Engineer: The target is a cold-shock protein from Bacteroidota: MIREGVVVFFNKLRGFGSICSNHEIFAFVARDVKGAIYTFNEVTFLVKETLSGKRAYEIKLLIRNLFAERK

The starting antibody Fv, numbered sequentially along each chain, is: VH: EVQLVESGGGVVQPGGSLRLSCVASGFTFRRHVMNWVRQAPGKGLEWVAFVAPKYGAEYYAESVRGRFTISRDDSKNTVFLQMDSLRPEDTAIYYCAKYERYIGGGSPSIYLEHWGQGTLVTVSS VL: QSALTQPASVSGSPGQSITISCTGTSSDVENYNHVSWYRQHPGEAPKAIIFDNSRRLSGISNRFSGSKFGNTASLTISGLQAEDEADYYCAAFREFKGTLFGGGTKVTVL

Predicted starting complex, target first:
């Protein structure tokens, strides 16, 4: 099931980060990211269970509809 | 121009509660992470909490975790800080502030570009 | 605990240059990649002056410059003026801990 969340932390040098979705934290590693994402980007992802907890994978930037920008 | 206006400060006894509000204008509020930062009299700045627009992403300084709750109402462009079990050391000016994100070299710079004027909370017996 | 260490005070005469240091622990270099600086005049809210180590916010005089080398960020104020008398804070965003501020530096213009 595809989920939506926000990247709350991403340490690119160490290769890991976390996504928050519906008040729940999902760890991820950089190799599971498709494309470029940054802290506070919205993303889509899949979830798998691991011995160390829930992990996000297939992580992609969520393409949002454009809104009127502040000028 | 970005404007942040805090309100709800006052004098309370230890163990009491207060709710702070910060009304925002001049930017797309629902797309920004909002913060509370406090400053005790004569002391430095201390980050208190932030809340992201969605997904229940909220984080707290260890000193307030379990006692304070940050929340937001995007329909009113307002961020809140519910402060419970207040202690004398919570006495401070509380500022609302907006994170900005700059991507110049592979990872983002996240900084507090806009600040409100602050609202004073005094906890004294 | 990780901290950003600043001198408590720095002073200078009008026209001189001063530098405020902001040092994190060596184990936190990656956490302090992007330092921001804030100025606070007495009785006022803080105002961002530098972000991303060295970039000035709009309206900030080019007398203010920022740099970072290793685990130490620096704010330099050249051509010191009376209006520069204020408290100055460095800060960095931290995983799971939001923004960490330095202890602040009181700048006095003699």
């Amino acid at each position: 099931m595809i989920r939506e969340g926000v990247v709350v932390f991403f340490n690119k040098l160490r290769g890991f980060g976390s996504i928050c979705s519906n008040h729940e934290i999902f760890a991820f590693v950089a190799r599971d990211v498709k494309g470029a994402i940054y802290t506070f980007n919205e993303v889509t992802f899949l979830v798998k269970e691991t011995l160390s907890g829930k992990r996000a994978y297939e992580i992609k930037l969520l393409i949002r509809n454009l809104f009127a920008e502040r000028k | 121009e970005v404007q942040l206006v805090e309100s709800g400060g006052g004098v309370v006894q230890p163990g009491g509660s207060l709710r702070l509000s910060c009304v925002a204008s001049g930017f797309t509020f629902r797309r920004h992470v909002m913060n509370w930062v406090r400053q005790a009299p004569g002391k430095g700045l201390e980050w208190v909490a932030f809340v992201a627009p969605k997904y229940g992403a909220e984080y707290y300084a260890e000193s307030v975790r379990g006692r304070f709750t940050i929340s937001r109402d995007d329909s009113k462009n307002t961020v809140f800080l519910q402060m419970d079990s207040l202690r004398p050391e919570d006495t401070a000016i509380y500022y609302c502030a907006k994170y900005e994100r700059y991507i110049g070299g592979g990872s983002p710079s996240i900084y507090l570009e806009h600040w409100g004027q602050g609202t004073l909370v005094t906890v004294s017996s | 605990q990780s901290a950003l260490t600043q001198p408590a005070s720095v002073s200078g005469s009008p026209g001189q240059s001063i530098t405020i240091s902001c040092t994190g622990t060596s184990s936190d270099v990656e956490n302090y990649n992007h330092v921001s600086w804030y100025r606070q005049h007495p009785g006022e809210a803080p105002k961002a002056i530098i972000f991303d180590n060295s970039r000035r916010l709009s309206g900030i005089s080019n007398r203010f410059s920022g740099s970072k080398f290793g685990n130490t960020a620096s704010l330099t104020i050249s051509g010191l003026q009376a209006e520069d008398e204020a408290d100055y804070y460095c800060a960095a965003f931290r995983e799971f801990k939001g923004t960490l501020f330095g202890g602040g530096t009181k700048v006095t213009v003699l």

Analyst: All structures and outcomes here are computed, not measured by experiment.

Engineer: Could light F93Y boost affinity for the target?

Analyst: Yes, it is predicted to boost binding. This CDR-L3 ring still rests against target T39 and F40, and tyrosine adds a hydrogen bond to the target V8 backbone, plausibly explaining the gain. Elsewhere, heavy R31 reaches target L66, while heavy K54 loses its salt bridge to target E42. This variant becomes the reference.

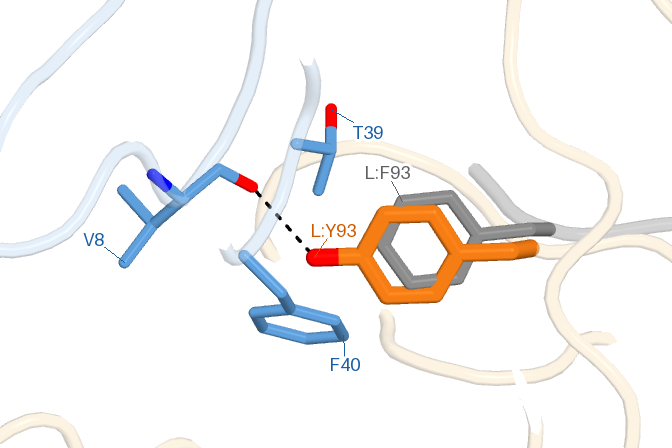
Light F93Y, with the old side chain gray, the new one orange, and target V8, T39 and F40 blue. Dashes in these pictures mark polar contacts in a single prediction; the discussion ignores those that don't recur across predictions.

Engineer: What's the binding verdict on heavy G56P with light Y93F?

Analyst: Unfavorable: much weaker predicted binding, with no reliable pose. Reverting light Y93 removes the hydroxyl that bonds to target V8, and proline may strain CDR-H2 beside target C20 and H23. This step cannot separate the two.

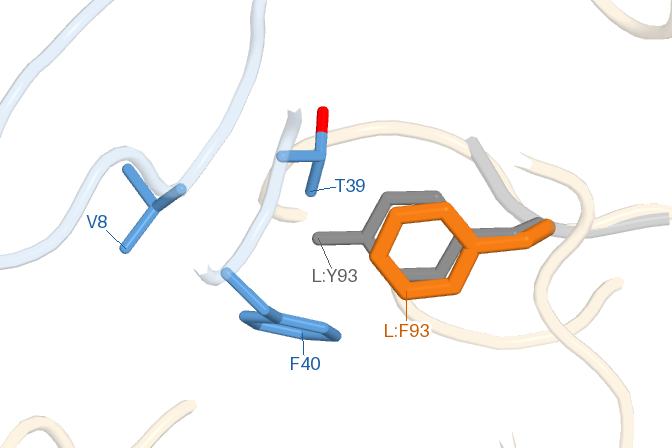
Light Y93F, overlaid on the earlier pose, with target V8, T39 and F40.

Engineer: Does a variant with heavy R31N, Y99T and R101K bind more tightly or more loosely than the reference?

Analyst: More loosely, the model says, and the pose shifts. In CDR-H1, heavy R31 holds target L66 through A68 by packing and backbone hydrogen bonds; asparagine makes no lasting contact. In CDR-H3, threonine only grazes target F40, where heavy Y99 packs. Lysine loses heavy R101's bonds to target T39, E69 and R70. Any of these losses could contribute.

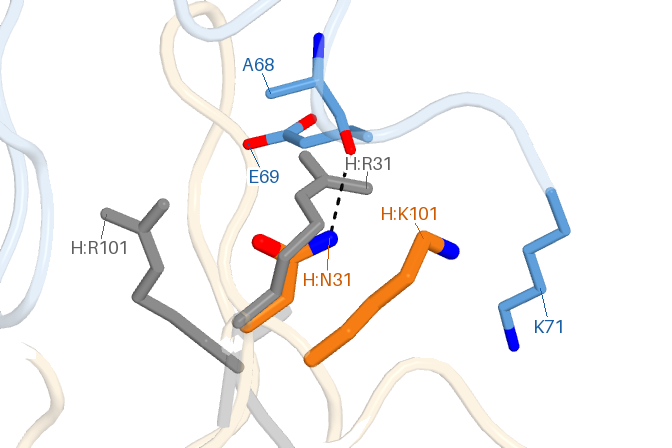
Heavy R101K and R31N, the old binder overlaid on the new pose, with target A68, E69 and K71.

Engineer: Would heavy R31Y, P53I and G56N together bind weaker than the reference, or stronger?

Analyst: Far weaker, by prediction, with no dependable placement. In the reference, heavy R31 and P53 both lean on target F67, so changing both may disturb that patch, though the glycine edit could also matter.

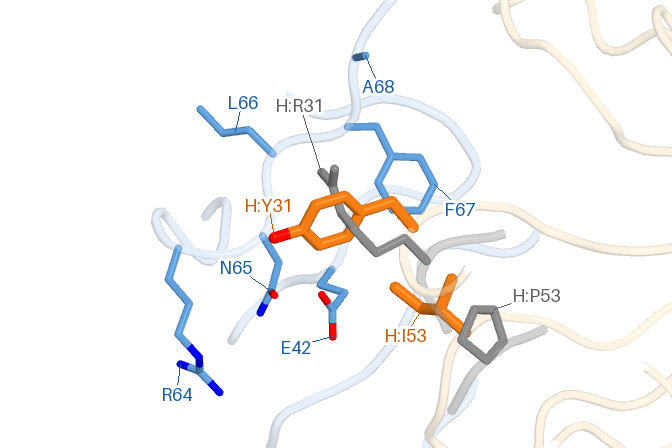
Heavy R31Y and P53I with target E42 and R64 through A68.

Engineer: True or false: heavy F50L would cost some binding.

Analyst: True, a large loss is predicted, and no convincing pose emerges. This CDR-H2 phenylalanine lies against target F40. Leucine is hydrophobic too, but probably lacks the reach and flat face to replace the ring.

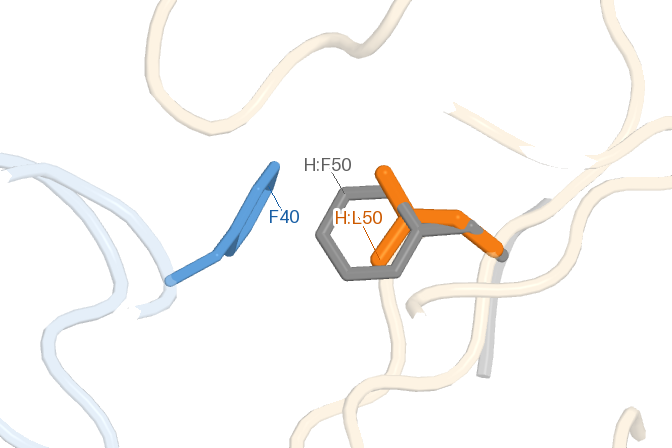
Heavy F50L with target F40.

Engineer: Could heavy G56N alone boost affinity?

Analyst: No, it is expected to reduce binding. Glycine only skims target C20 and H23, whereas asparagine touches target N22 and H23 and hydrogen-bonds to N22. The added contacts don't explain the loss; perhaps the loop needs glycine's backbone freedom.

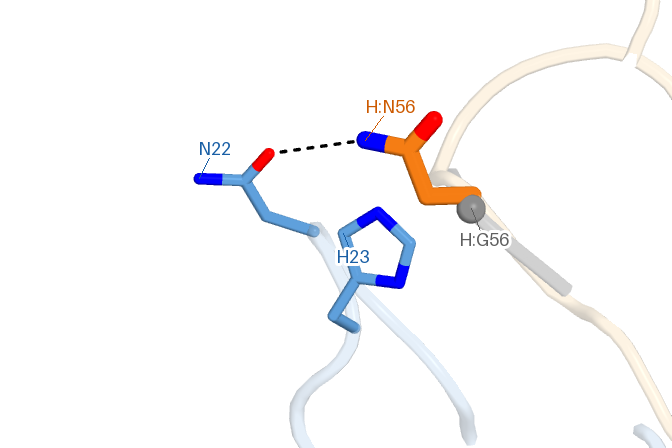
Heavy G56N with target N22 and H23.

Engineer: What's the verdict on heavy Y55D and Y99F with light Y93K?

Analyst: Unfavorable: far weaker computed binding, and no trustworthy pose. The edits remove heavy Y55's ring from target E4, G5, V6 and E42, heavy Y99's hydroxyl, and light Y93's ring and bond to target V8. Aspartate may also repel those two glutamates, but no single cause is isolated.

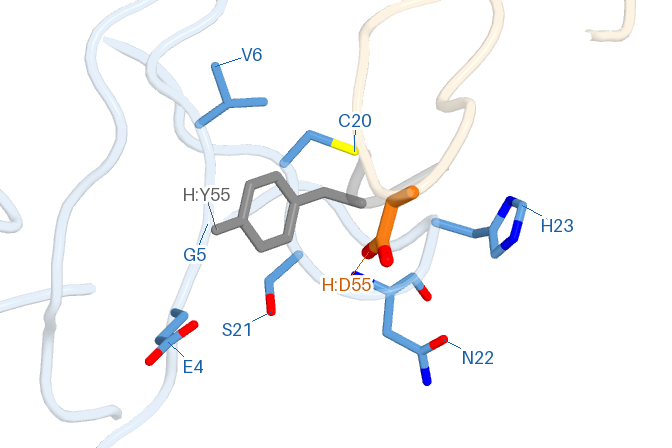
Heavy Y55D, overlaid on the earlier pose, with target E4 through V6 and C20 through H23.

Engineer: Does heavy Y55Q bind more tightly or more loosely than the reference?

Analyst: Much more loosely in the prediction, which leaves the pose uncertain. The tyrosine covers the target strand from E4 to V6 and hydrogen-bonds to target E42, while its backbone pairs with target N22 and H23. Glutamine can form hydrogen bonds too, so the broad ring is probably what is missed.

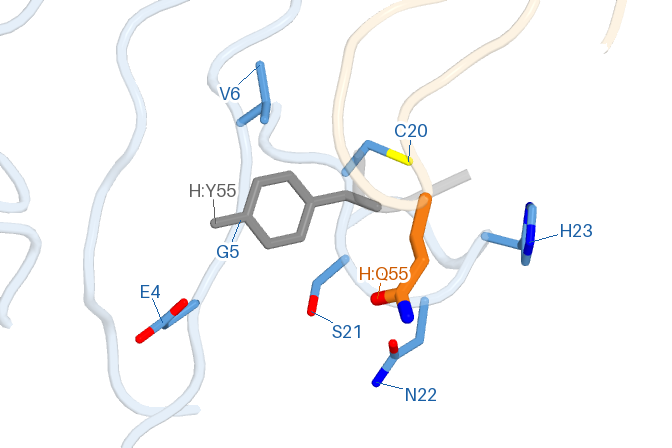
Heavy Y55Q with target E4 through V6 and C20 through H23.

Engineer: Would heavy R31Y with G56N bind weaker, or stronger?

Analyst: Much weaker, as modelled, without a credible pose. Heavy G56N alone does less harm, which suggests that tyrosine adds to the damage, perhaps by giving up arginine's hydrogen bonds to the backbone of target L66 and F67.

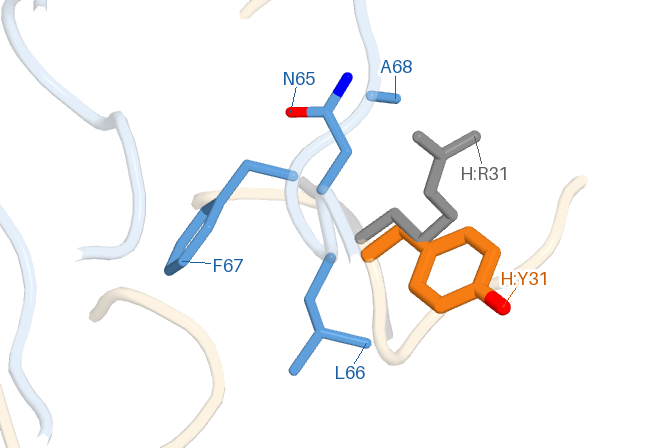
Heavy R31Y with target N65 through A68.

Engineer: True or false: heavy E58Q would cost some binding.

Analyst: True, predicted binding falls sharply, and the binder cannot be placed reliably. The edit removes a CDR-H2 charge while keeping roughly the same shape. The glutamate only brushes target H23, so its contacts don't account for the drop.

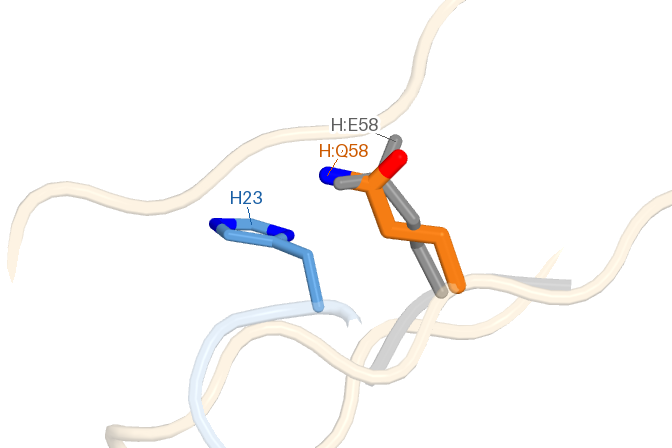
Heavy E58Q with target H23.

Engineer: Could heavy R31Y with R101K boost affinity?

Analyst: No, it is predicted to reduce binding greatly, with no clear pose. Both arginines hydrogen-bond to target backbone, heavy R31 at L66 and F67 and heavy R101 at T39. Lysine keeps the charge but lacks arginine's flat array of hydrogen-bond donors. That may matter, although either edit could be responsible.

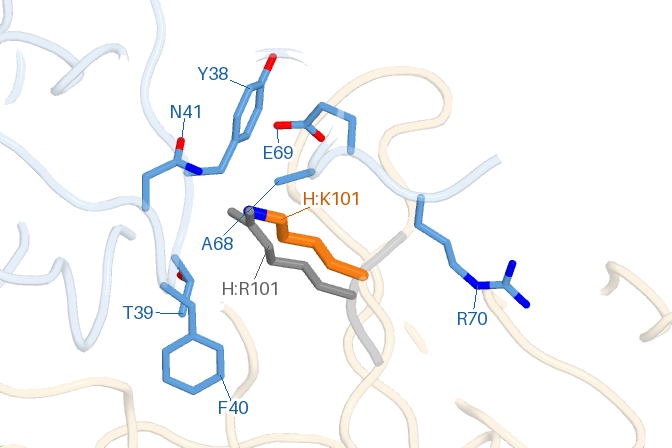
Heavy R101K with target Y38 through N41 and A68 through R70.

Engineer: What's the binding verdict on heavy R31M?

Analyst: Unfavorable: weaker predicted binding. Methionine nestles against target N65 and F67 but makes none of arginine's hydrogen bonds. Heavy V33 and A52 also leave target F67, and heavy R101 leaves target F40. Hydrophobic contact alone seems insufficient here. The reference still carries only light F93Y.

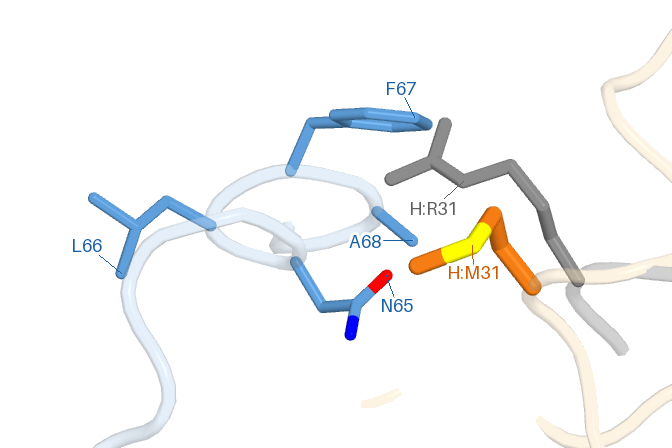
Heavy R31M with target N65 through A68.

Engineer: Does light N31G with R94A bind more tightly or more loosely?

Analyst: More tightly than the reference, by prediction. Neither original residue touches the target steadily. The CDR-L1 glycine doesn't either, and the CDR-L3 alanine just grazes target F9, but neighboring light E95 gains contact with target F16. The benefit may be indirect, through loop shape. Both edits join the reference.

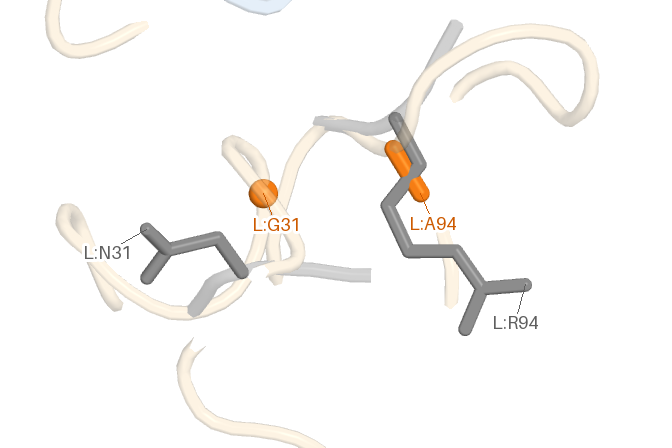
Light N31G and R94A, the old binder overlaid on the new pose, with no target residue near enough to draw.

Engineer: Would heavy P108Q with light H34P and F96E bind weaker, or stronger?

Analyst: Stronger, the model predicts. In CDR-H3, glutamine keeps proline's contact with target Y38, reaches target T39 and hydrogen-bonds to its backbone, which proline's side chain cannot do. Light position 34 has no steady contact before or after, and light E96 meets target F9 as phenylalanine does. Elsewhere, contacts form with target A68 and L13 and lapse with K12 and N11. The glutamine bond is a plausible contributor, but this step doesn't isolate it. All three edits carry forward.

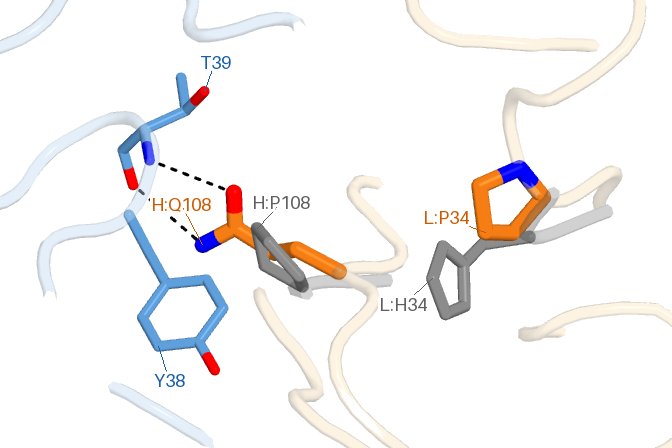
Heavy P108Q and light H34P with target Y38 and T39.

Engineer: True or false: light Y93H would cost some binding.

Analyst: True, modelled binding drops. Histidine keeps the contact with target F40 but loses those with F9 and T39 and the bond to the V8 backbone, probably because it is shorter than tyrosine. Heavy V33 and A52 also let go of target F67.

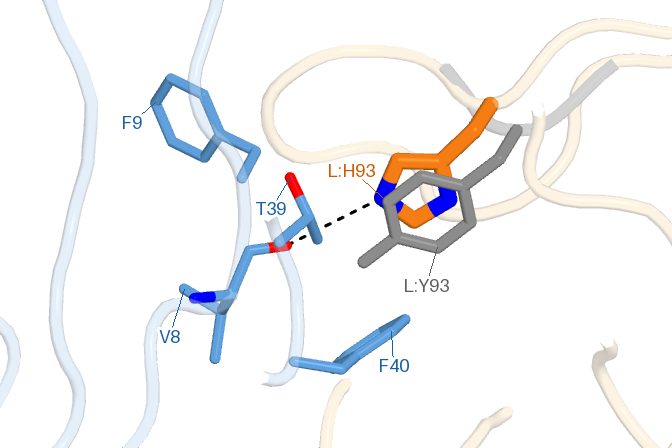
Light Y93H with target V8, F9, T39 and F40.

Engineer: Which design is best overall?

Analyst: The one with heavy P108Q and light N31G, H34P, F93Y, R94A and F96E. It is predicted to bind far better than the start, with moderate confidence in its interface: VH: EVQLVESGGGVVQPGGSLRLSCVASGFTFRRHVMNWVRQAPGKGLEWVAFVAPKYGAEYYAESVRGRFTISRDDSKNTVFLQMDSLRPEDTAIYYCAKYERYIGGGSQSIYLEHWGQGTLVTVSS VL: QSALTQPASVSGSPGQSITISCTGTSSDVEGYNPVSWYRQHPGEAPKAIIFDNSRRLSGISNRFSGSKFGNTASLTISGLQAEDEADYYCAAYAEEKGTLFGGGTKVTVL

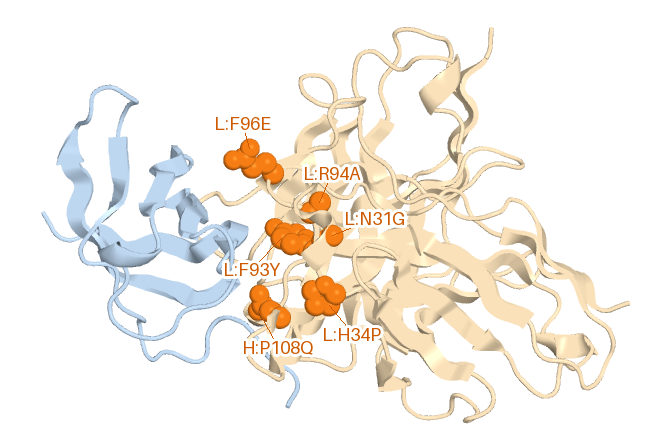
The whole final complex, target pale blue and binder pale orange, with side chains that differ from the start as orange spheres.

Engineer: What does this target want from a binder?

Analyst: The predictions favor aromatic rings around target F40, supplied by heavy F50, heavy Y99 and light Y93, whose hydroxyl also reaches the target V8 backbone. They favor another tyrosine at heavy 55, across target E4 through V6. Long hydrogen-bond donors appear to suit the target's exposed backbone: arginine at heavy 31 along target N65 through A68 and, judging only from combined edits, arginine at heavy 101 and glutamine at heavy 108 by target T39. Compact heavy V33, A52 and P53 cradle target F67.

The predictions argue against trading heavy F50 or Y55 for nonaromatic side chains, shortening light Y93, making heavy R31 hydrophobic, enlarging heavy G56 or neutralizing heavy E58. Nor do they reward every added contact: the salt bridge from heavy K54 to target E42 returns in several variants with weaker predicted binding.